The target was small myristoylated protein-1 from Trypanosoma, possibly represented here by a single domain. The binding site lay across several β-strands and their neighbouring loops, and the binder was a 76-residue minibinder.

Target sequence: MGCGYSVYSEKDDVIFKHTKAPAPGIRKVVKMFKKENGLLFRLELQGGEWAFYNDTDEYEFHVRYVFNGDSDIDALDDATLSEMDDGTVVVELIVYPRETAMFVKGDITGAQGRVEAQPVSERYKREKIKRKVLAKGG

Starting binder sequence: EEDDEDDPDGLYMAILDIDFQLDNGLPEAFSVMIRARSAAAAIRKVRRRLKRDLKEAGREEALETGNLELEVVRLN

Predicted structure:
């Protein structure tokens, strides 16, 4: 049975379809969507870090947040950070299917974000098939 | 309406899930994190900022169409 149970929520409303736990040390889980089980989840981790978990097989989620200039933010792993002319900080990330992607850590005083789903790219599908073949073929 | 940000307050997160209101059917969400002294103040600030973001994205109607769900999360 591949369905998840509610794991990490103050409201106990979260069920993951494809994992029991998308990351170690989850302190809080926030659903980004009301559809289905939530599709994409924002995770607050024990190191004061944010991550996103994509609990779908069909979408890439393109995440972009703009943080106030007085926030003190570091982008993590593959997230990209740029500073705009007015001192605000933009952090962007693509979250692929069944992936937990690290996002940011730091002191947040304000932010505005947008999350857009896109169908998985043909390049991503081909690379996933290649990885399956390599793993089987040794 | 003025922002009450001088209070010692919590950080609030709101998420506007607008995939139900859009013609293309792809999931899309807007999010705001703001400091506010109360949930009521947070909601007012969130709606103001969402309206601006939605206008820039060509999604102005999403705030007014009635299938809009707004989730505010107190993070303190």
């Amino acid at each position: 049975m591949g369905c998840g149970y509610s794991v990490y929520s103050e409201k106990d409303d979260v069920i993951f379809k494809h994992t029991k736990a998308p990351a170690p040390g989850i302190r809080k889980v926030v659903k980004m969507f009301k559809k289905e089980n939530g599709l994409l989840f924002r995770l607050e981790l024990q190191g004061g870090e944010w991550a996103f978990y994509n609990d779908t097989d069909e979408y890439e989620f393109h995440v972009r947040y703009v943080f106030n200039g007085d926030s003190d933010i570091d982008a993590l792993d593959d997230a990209t950070l740029s500073e705009m002319d007015d001192g605000t900080v933009v952090v962007e990330l693509i979250v692929y299917p069944r992936e937990t992607a690290m996002f940011v850590k730091g002191d947040i005083t304000g932010a505005q974000g947008r999350v857009e789903a896109q169908p998985v790219s043909e390049r991503y599908k081909r690379e996933k098939i290649k990885r399956k073949v390599l793993a089987k073929g040794g | 309406e003025e922002d009450d940000e001088d209070d010692p307050d919590g950080l609030y997160m709101a998420i506007l899930d607008i995939d139900f209101q859009l013609d293309n059917g792809l999931p899309e969400a807007f999010s705001v994190m703001i400091r506010a002294r109360s949930a009521a103040a947070a909601i007012r600030k969130v709606r103001r900022r969402l309206k601006r973001d939605l206008k820039e994205a060509g999604r102005e109607e999403a705030l007014e169409t009635g299938n809009l769900e707004l989730e505010v999360v107190r993070l303190n």

In the starting design, binder strand 2 formed backbone hydrogen bonds with the target strand running from A111 to A117, while binder strand 1 lay against target M32 to K35. Nothing was measured experimentally: all structures were modelled, and each effect was judged from the computed interface. Each design was built from and compared with the parent sequence, the best one up to that point.

## Design 1: E71→A

Binder E71, on strand 3, had no steady target contact. As a result of E71→A, predicted affinity was lost. The alanine packed against target Y8. The contacts did not explain the loss, although removing a negative charge near a lysine-rich surface may have contributed.

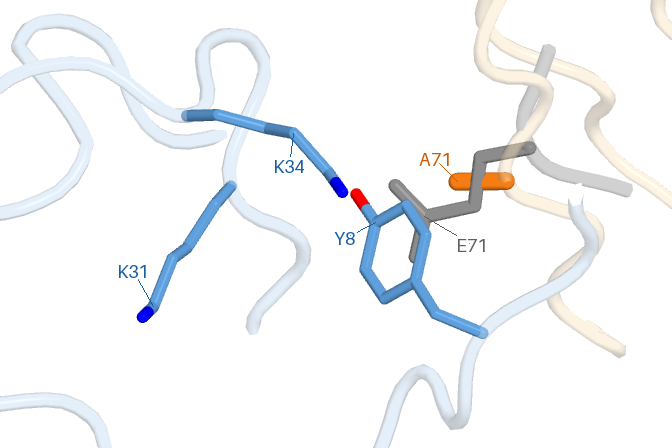
E71→A with target Y8, K31 and K34, showing the old side chain in gray, the new one in orange and target residues in blue. Each close-up shows one of several predicted models, with close polar atoms joined by dashes; the text counts only contacts that most of the models share.

## Design 2: E28→R

Binder E28, on strand 2, formed a salt bridge with target R114 and lay against the like-charged target E116. The modelled outcome of E28→R was a less stable complex. Arginine paired with E116 but now faced the positive charge of R114, and binder D17 lost its hold on target F33 and K34. Pairing with R114 appeared to be the more valuable option.

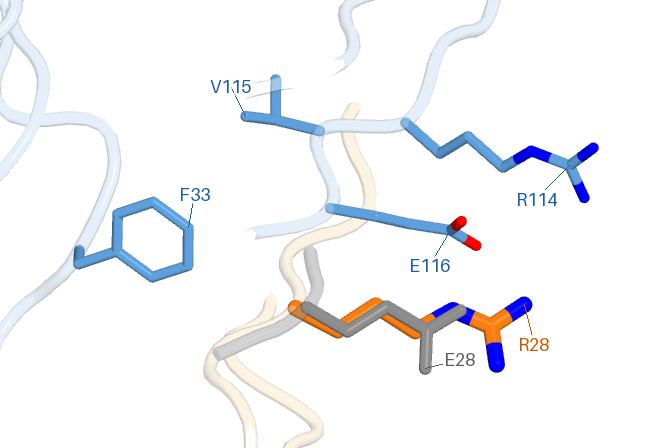
E28→R with target R114, V115 and E116.

## Design 3: F30→V

Binder F30, on strand 2, rested against target R114. For the F30→V variant, predicted binding was about the same, and the parent sequence was kept. Valine still reached R114, suggesting that the contact did not need an aromatic ring.

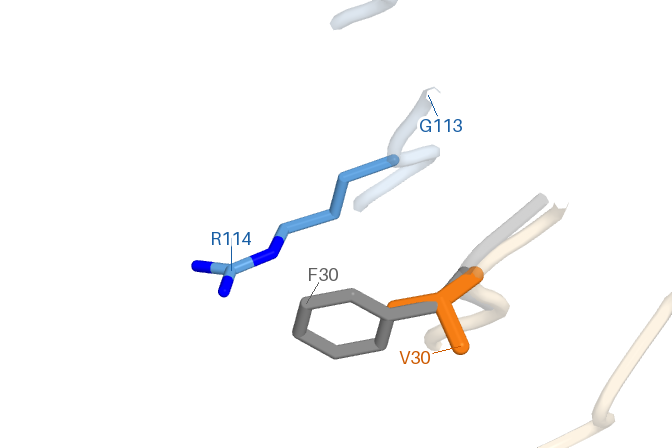
F30→V with target G113 and R114.

## Design 4: A57→S

Binder A57, in helix 1, made no consistent contact with the target. When A57→S was applied, computed binding stayed essentially flat, and the mutation was not retained. Serine also made no steady contact, consistent with a small change outside the interface.

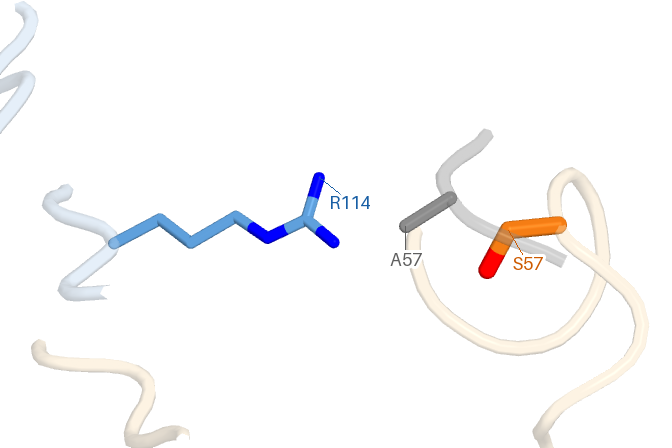
A57→S with target R114.

## Design 5: P27→V

Binder P27, on strand 2, nestled among target F33, L39, Y59 and A117 and hydrogen-bonded to the A117 backbone. Engineered into the parent sequence, P27→V greatly loosened predicted binding. The binder shifted, and valine kept the backbone bond and F33 but touched target K35 in place of L39 and Y59. The compact proline ring probably fitted this hydrophobic pocket better than a branched side chain.

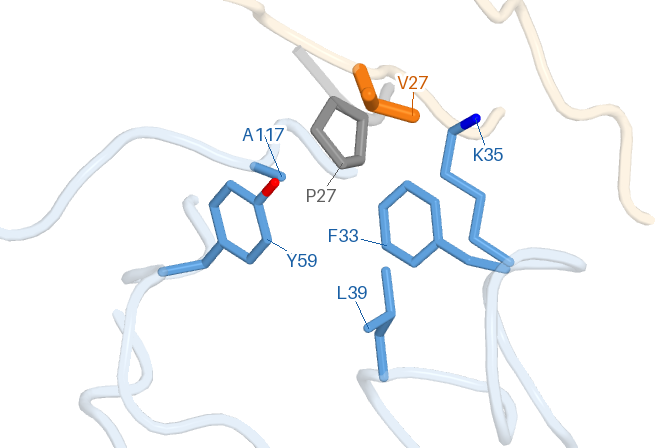
P27→V with target F33, K35, L39, Y59 and A117.

## Design 6: I34→T and R35→W

On strand 2, binder I34 had no steady target contact, and binder R35 only grazed target I108 and T109. As a result of I34→T and R35→W, much of the predicted affinity was lost. The model could not place the binder with confidence. Threonine may have weakened the binder's own packing, or tryptophan may have crowded the target loop, but the two were not tested separately.

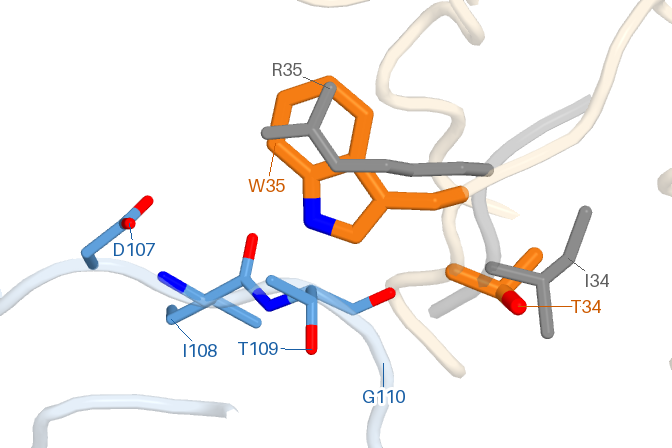
I34→T and R35→W, overlaid on the parent's pose, with target I108, T109 and G110.

## Design 7: I15→V and D17→E

On strand 1, binder I15 packed against target M32, while binder D17 touched target F33 and hydrogen-bonded to the K34 backbone. Together, I15→V and D17→E stabilized the modelled complex, and this design became the parent sequence. Both positions kept their contacts in a shifted pose, and V15 and binder E69 now reached target V7. These conservative changes may have let the binder settle more favourably, though neither could be credited alone.

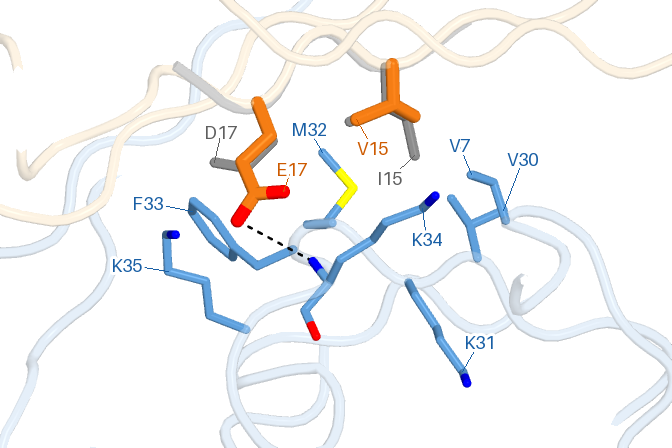
I15→V and D17→E with target V7, M32, F33 and K34.

## Design 8: M13→Q and F30→W

Binder M13, on strand 1, now packed against target Y8 and V30, and binder F30 against target R114. The variant with M13→Q and F30→W was predicted to bind far worse. Glutamine exchanged its packing for a hydrogen bond to target R42, while tryptophan stayed on R114. Either the lost hydrophobic contact or the larger ring could have been responsible.

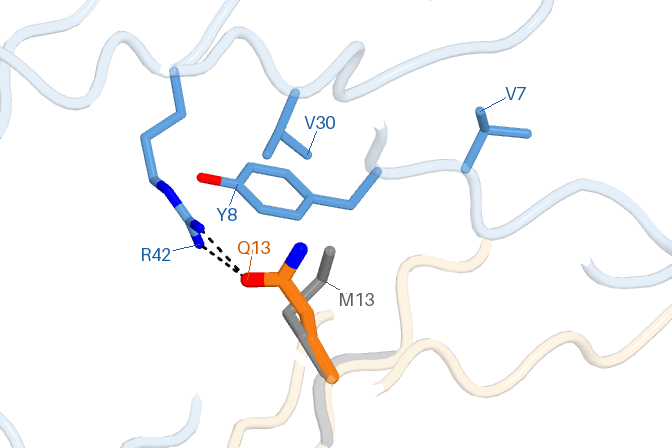
M13→Q with target Y8, V30 and R42.

## Design 9: E69→M

Binder E69, on strand 3, lay against target V7 and K34 and formed a salt bridge with the lysine. With E69→M applied, computed binding went down sharply. The pose shifted, and methionine only brushed target Y8 and K34. A long nonpolar side chain with little to pack against was probably ill-suited to this position.

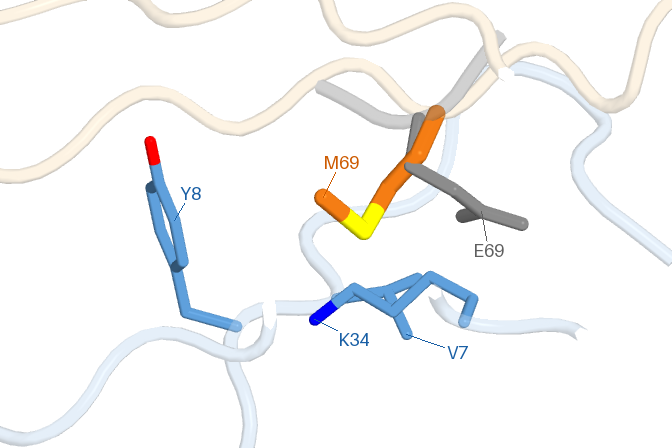
E69→M with target V7, Y8 and K34.

## Design 10: V15→S and R49→Q

Binder V15 packed against target V7 and M32, and binder R49, in helix 1, was in marginal contact with target Q112. Introduced together, V15→S and R49→Q loosened predicted binding substantially. Glutamine rested on Q112, but serine had no steady contact, and binder E69 and E71 lost their packing on target V7 and Y8, respectively. Loss of the hydrophobic valine was a plausible cause, though it was not isolated.

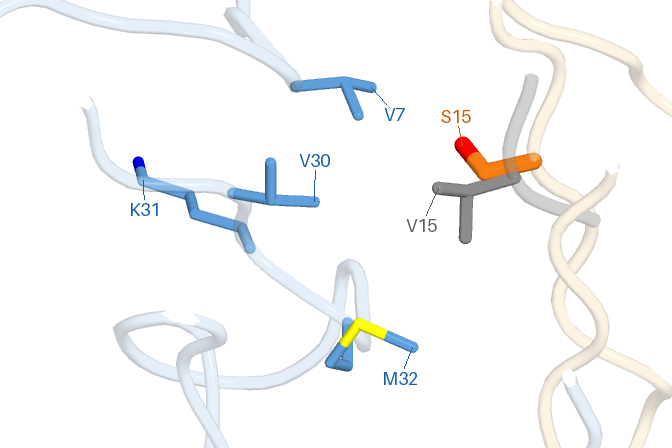
V15→S with target V7 and M32.

## Design 11: R52→Y

Binder R52, in helix 1, hydrogen-bonded to target Q112. As a result of R52→Y, expected affinity fell. Tyrosine made no lasting contact, and the binder shifted, giving up contacts with target V7. The flexible arginine presumably reached Q112 in a way that the stiffer aromatic side chain could not.

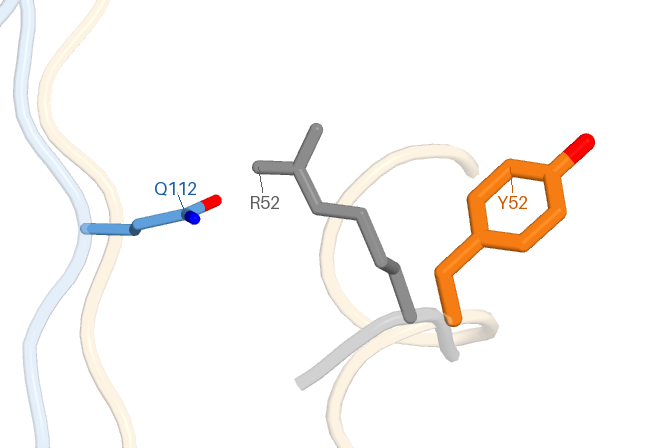
R52→Y with target Q112.

## Design 12: F20→Q

Binder F20, on strand 1, packed against target K35. The computed outcome of F20→Q was a destabilized complex. Glutamine scarcely reached K35, and binder M13 and V15 lost contact with target V30 and V7, respectively. The phenyl ring had probably offered a better surface for the aliphatic part of the lysine.

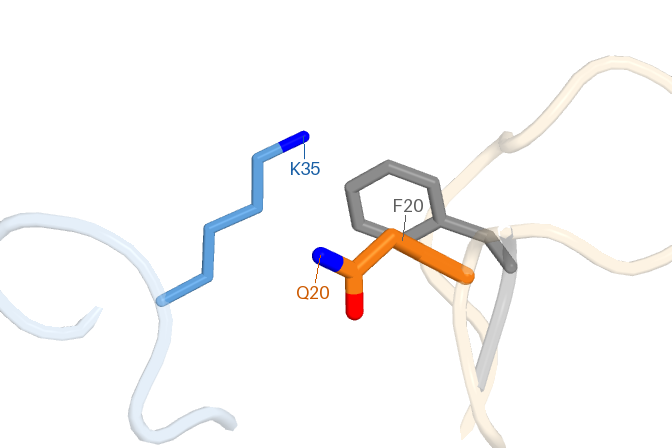
F20→Q with target K35.

## Design 13: E28→Y and E71→P

Binder E28 retained its salt bridge with target R114, and binder E71 now lay against target V7 and Y8. For the variant carrying E28→Y and E71→P, predicted binding was much worse. In a shifted pose, tyrosine packed against target R114 and E116 without a salt bridge, and proline had no steady contact. Both the lost charge pair and a proline within strand 3, where it would remove a backbone hydrogen-bond donor, could have contributed.

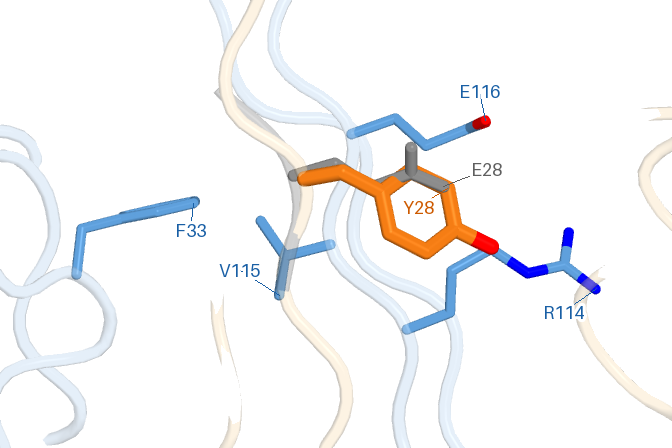
E28→Y with target R114, V115 and E116.

## Design 14: E69→S

Binder E69 still touched target V7 and paired with target K34. When E69→S was applied, predicted binding went up, and this design became the parent sequence. Serine had no steady target contact, but the binder shifted: its E17 formed a salt bridge with target R42, and its D19 touched target F33 and hydrogen-bonded to the K34 backbone. Methionine had also removed the K34 salt bridge, with the opposite outcome, so the small size or polarity of serine probably mattered more than the charge lost.

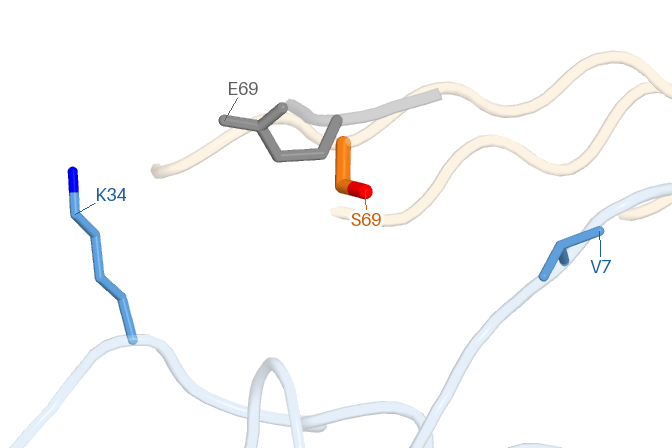
E69→S with target V7 and K34.

## Design 15: M33→I

Binder M33, on strand 2, packed against target W50 and hydrogen-bonded to the A111 backbone. Engineered into the parent sequence, M33→I markedly loosened modelled binding. Isoleucine kept these contacts and added packing on target G110 and A111, but the pose shifted and the recently gained contacts of binder E17 and D19 disappeared. Branching near the backbone may have fitted less well than the flexible methionine chain.

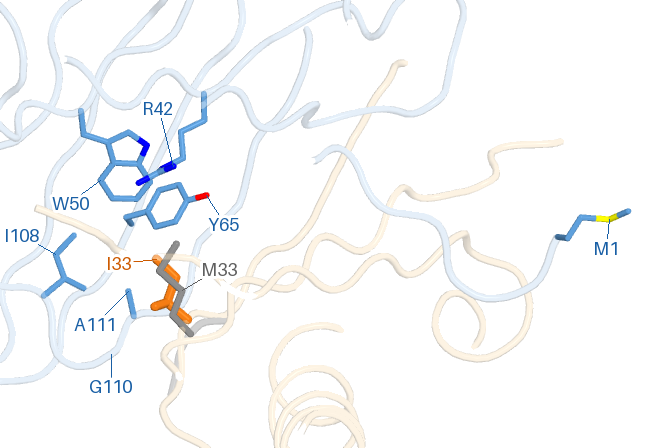
M33→I with target W50, G110 and A111.

## Design 16: E28→M

Binder E28 remained paired with target R114, next to target E116. As a result of E28→M, a large loss of affinity was predicted. Methionine packed against both residues, but the binder moved and its E17 lost the salt bridge to target R42. Every replacement at position 28 had removed the pairing with R114, suggesting that this attraction outweighed any repulsion from E116.

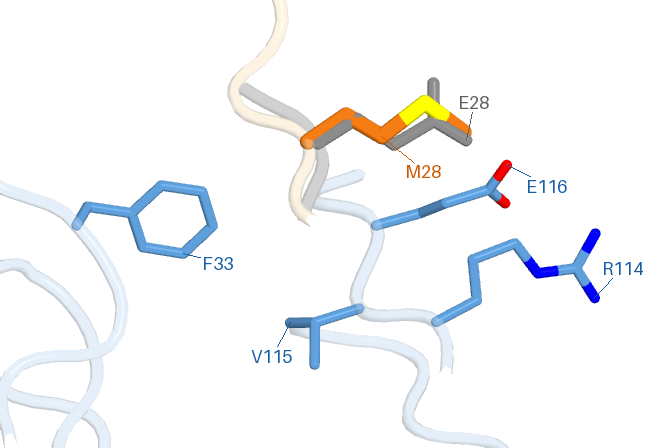
E28→M with target R114, V115 and E116.

## Design 17: S31→R

Binder S31, in the middle of strand 2, touched target Y65 and hydrogen-bonded to the G113 backbone. The predicted outcome of S31→R was a strongly destabilized complex. No reliable binding geometry emerged. Arginine was probably too large for this position and may also have been repelled by nearby target R42.

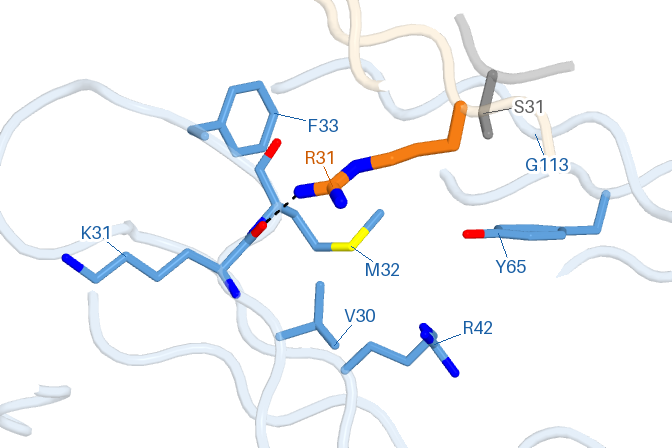
S31→R with target R42, Y65 and G113.

## Design 18: S31→V and R49→H

Binder S31 sat against target Y65 and G113, while binder R49 only skimmed target Q112. The variant with S31→V and R49→H was computed to bind worse. Valine packed against both and kept the backbone bond, and histidine remained marginal, but a shift broke the salt bridge between binder E17 and target R42. This was consistent with limited room at position 31, although a contribution from histidine could not be excluded.

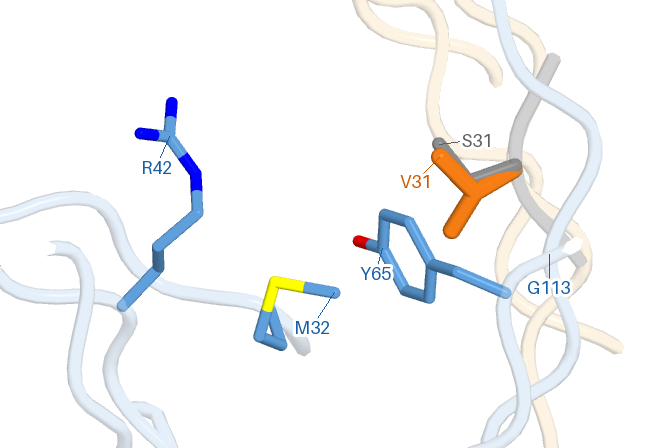
S31→V with target R42, Y65 and G113.

## Design 19: V73→E

Binder V73, on strand 3, had no persistent target contact. With V73→E applied, predicted binding went up, and the mutation was retained. Glutamate made no steady contact either, so direct interactions did not explain the gain. Longer-range attraction to the target's lysines was one possibility.

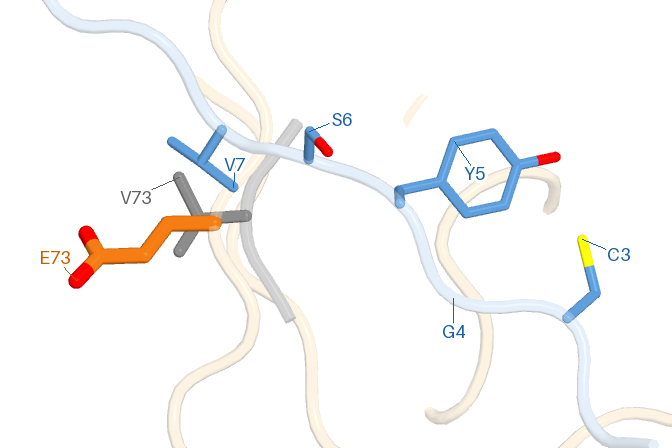
V73→E with target Y5, S6 and V7.

## Final design

Design 19 was the best overall, carrying I15→V, D17→E, E69→S and V73→E. Its interface was modelled with confidence, and it was predicted to bind far better than the starting design.

Final binder sequence: EEDDEDDPDGLYMAVLEIDFQLDNGLPEAFSVMIRARSAAAAIRKVRRRLKRDLKEAGREEALETGNLSLEVERLN

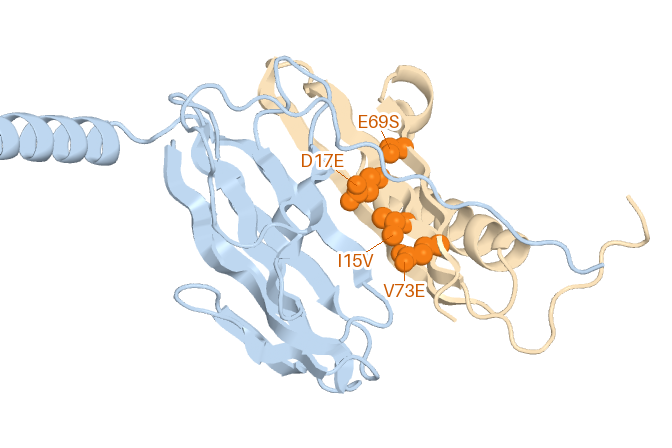
The final complex, with the target in pale blue, the binder in pale orange and side chains that differ from the start as orange spheres.

The predictions favoured a binder whose strand 2 paired with the backbone of target A111 to A117. Along that strand, they favoured proline at position 27 for the pocket of target F33, L39, Y59 and A117, glutamate at 28 for target R114, a small serine at 31 against target Y65, and a flexible methionine at 33 against target W50. Position 30 accepted either phenylalanine or valine.

Around this core, the preferred design placed acidic side chains near the target's basic ones, with binder E17 pairing with target R42 and binder E71 with target K11 and K28, while binder D19 hydrogen-bonded to the target K34 backbone. Serine was favoured at binder position 69 and glutamate at 73, though neither made steady contact, and F20 and R52 fared better than their replacements. The predictions argued against branched substitutes at binder positions 27 and 33, bulk at 31, methionine at 69, and loss of the negative charge at 28 or 71.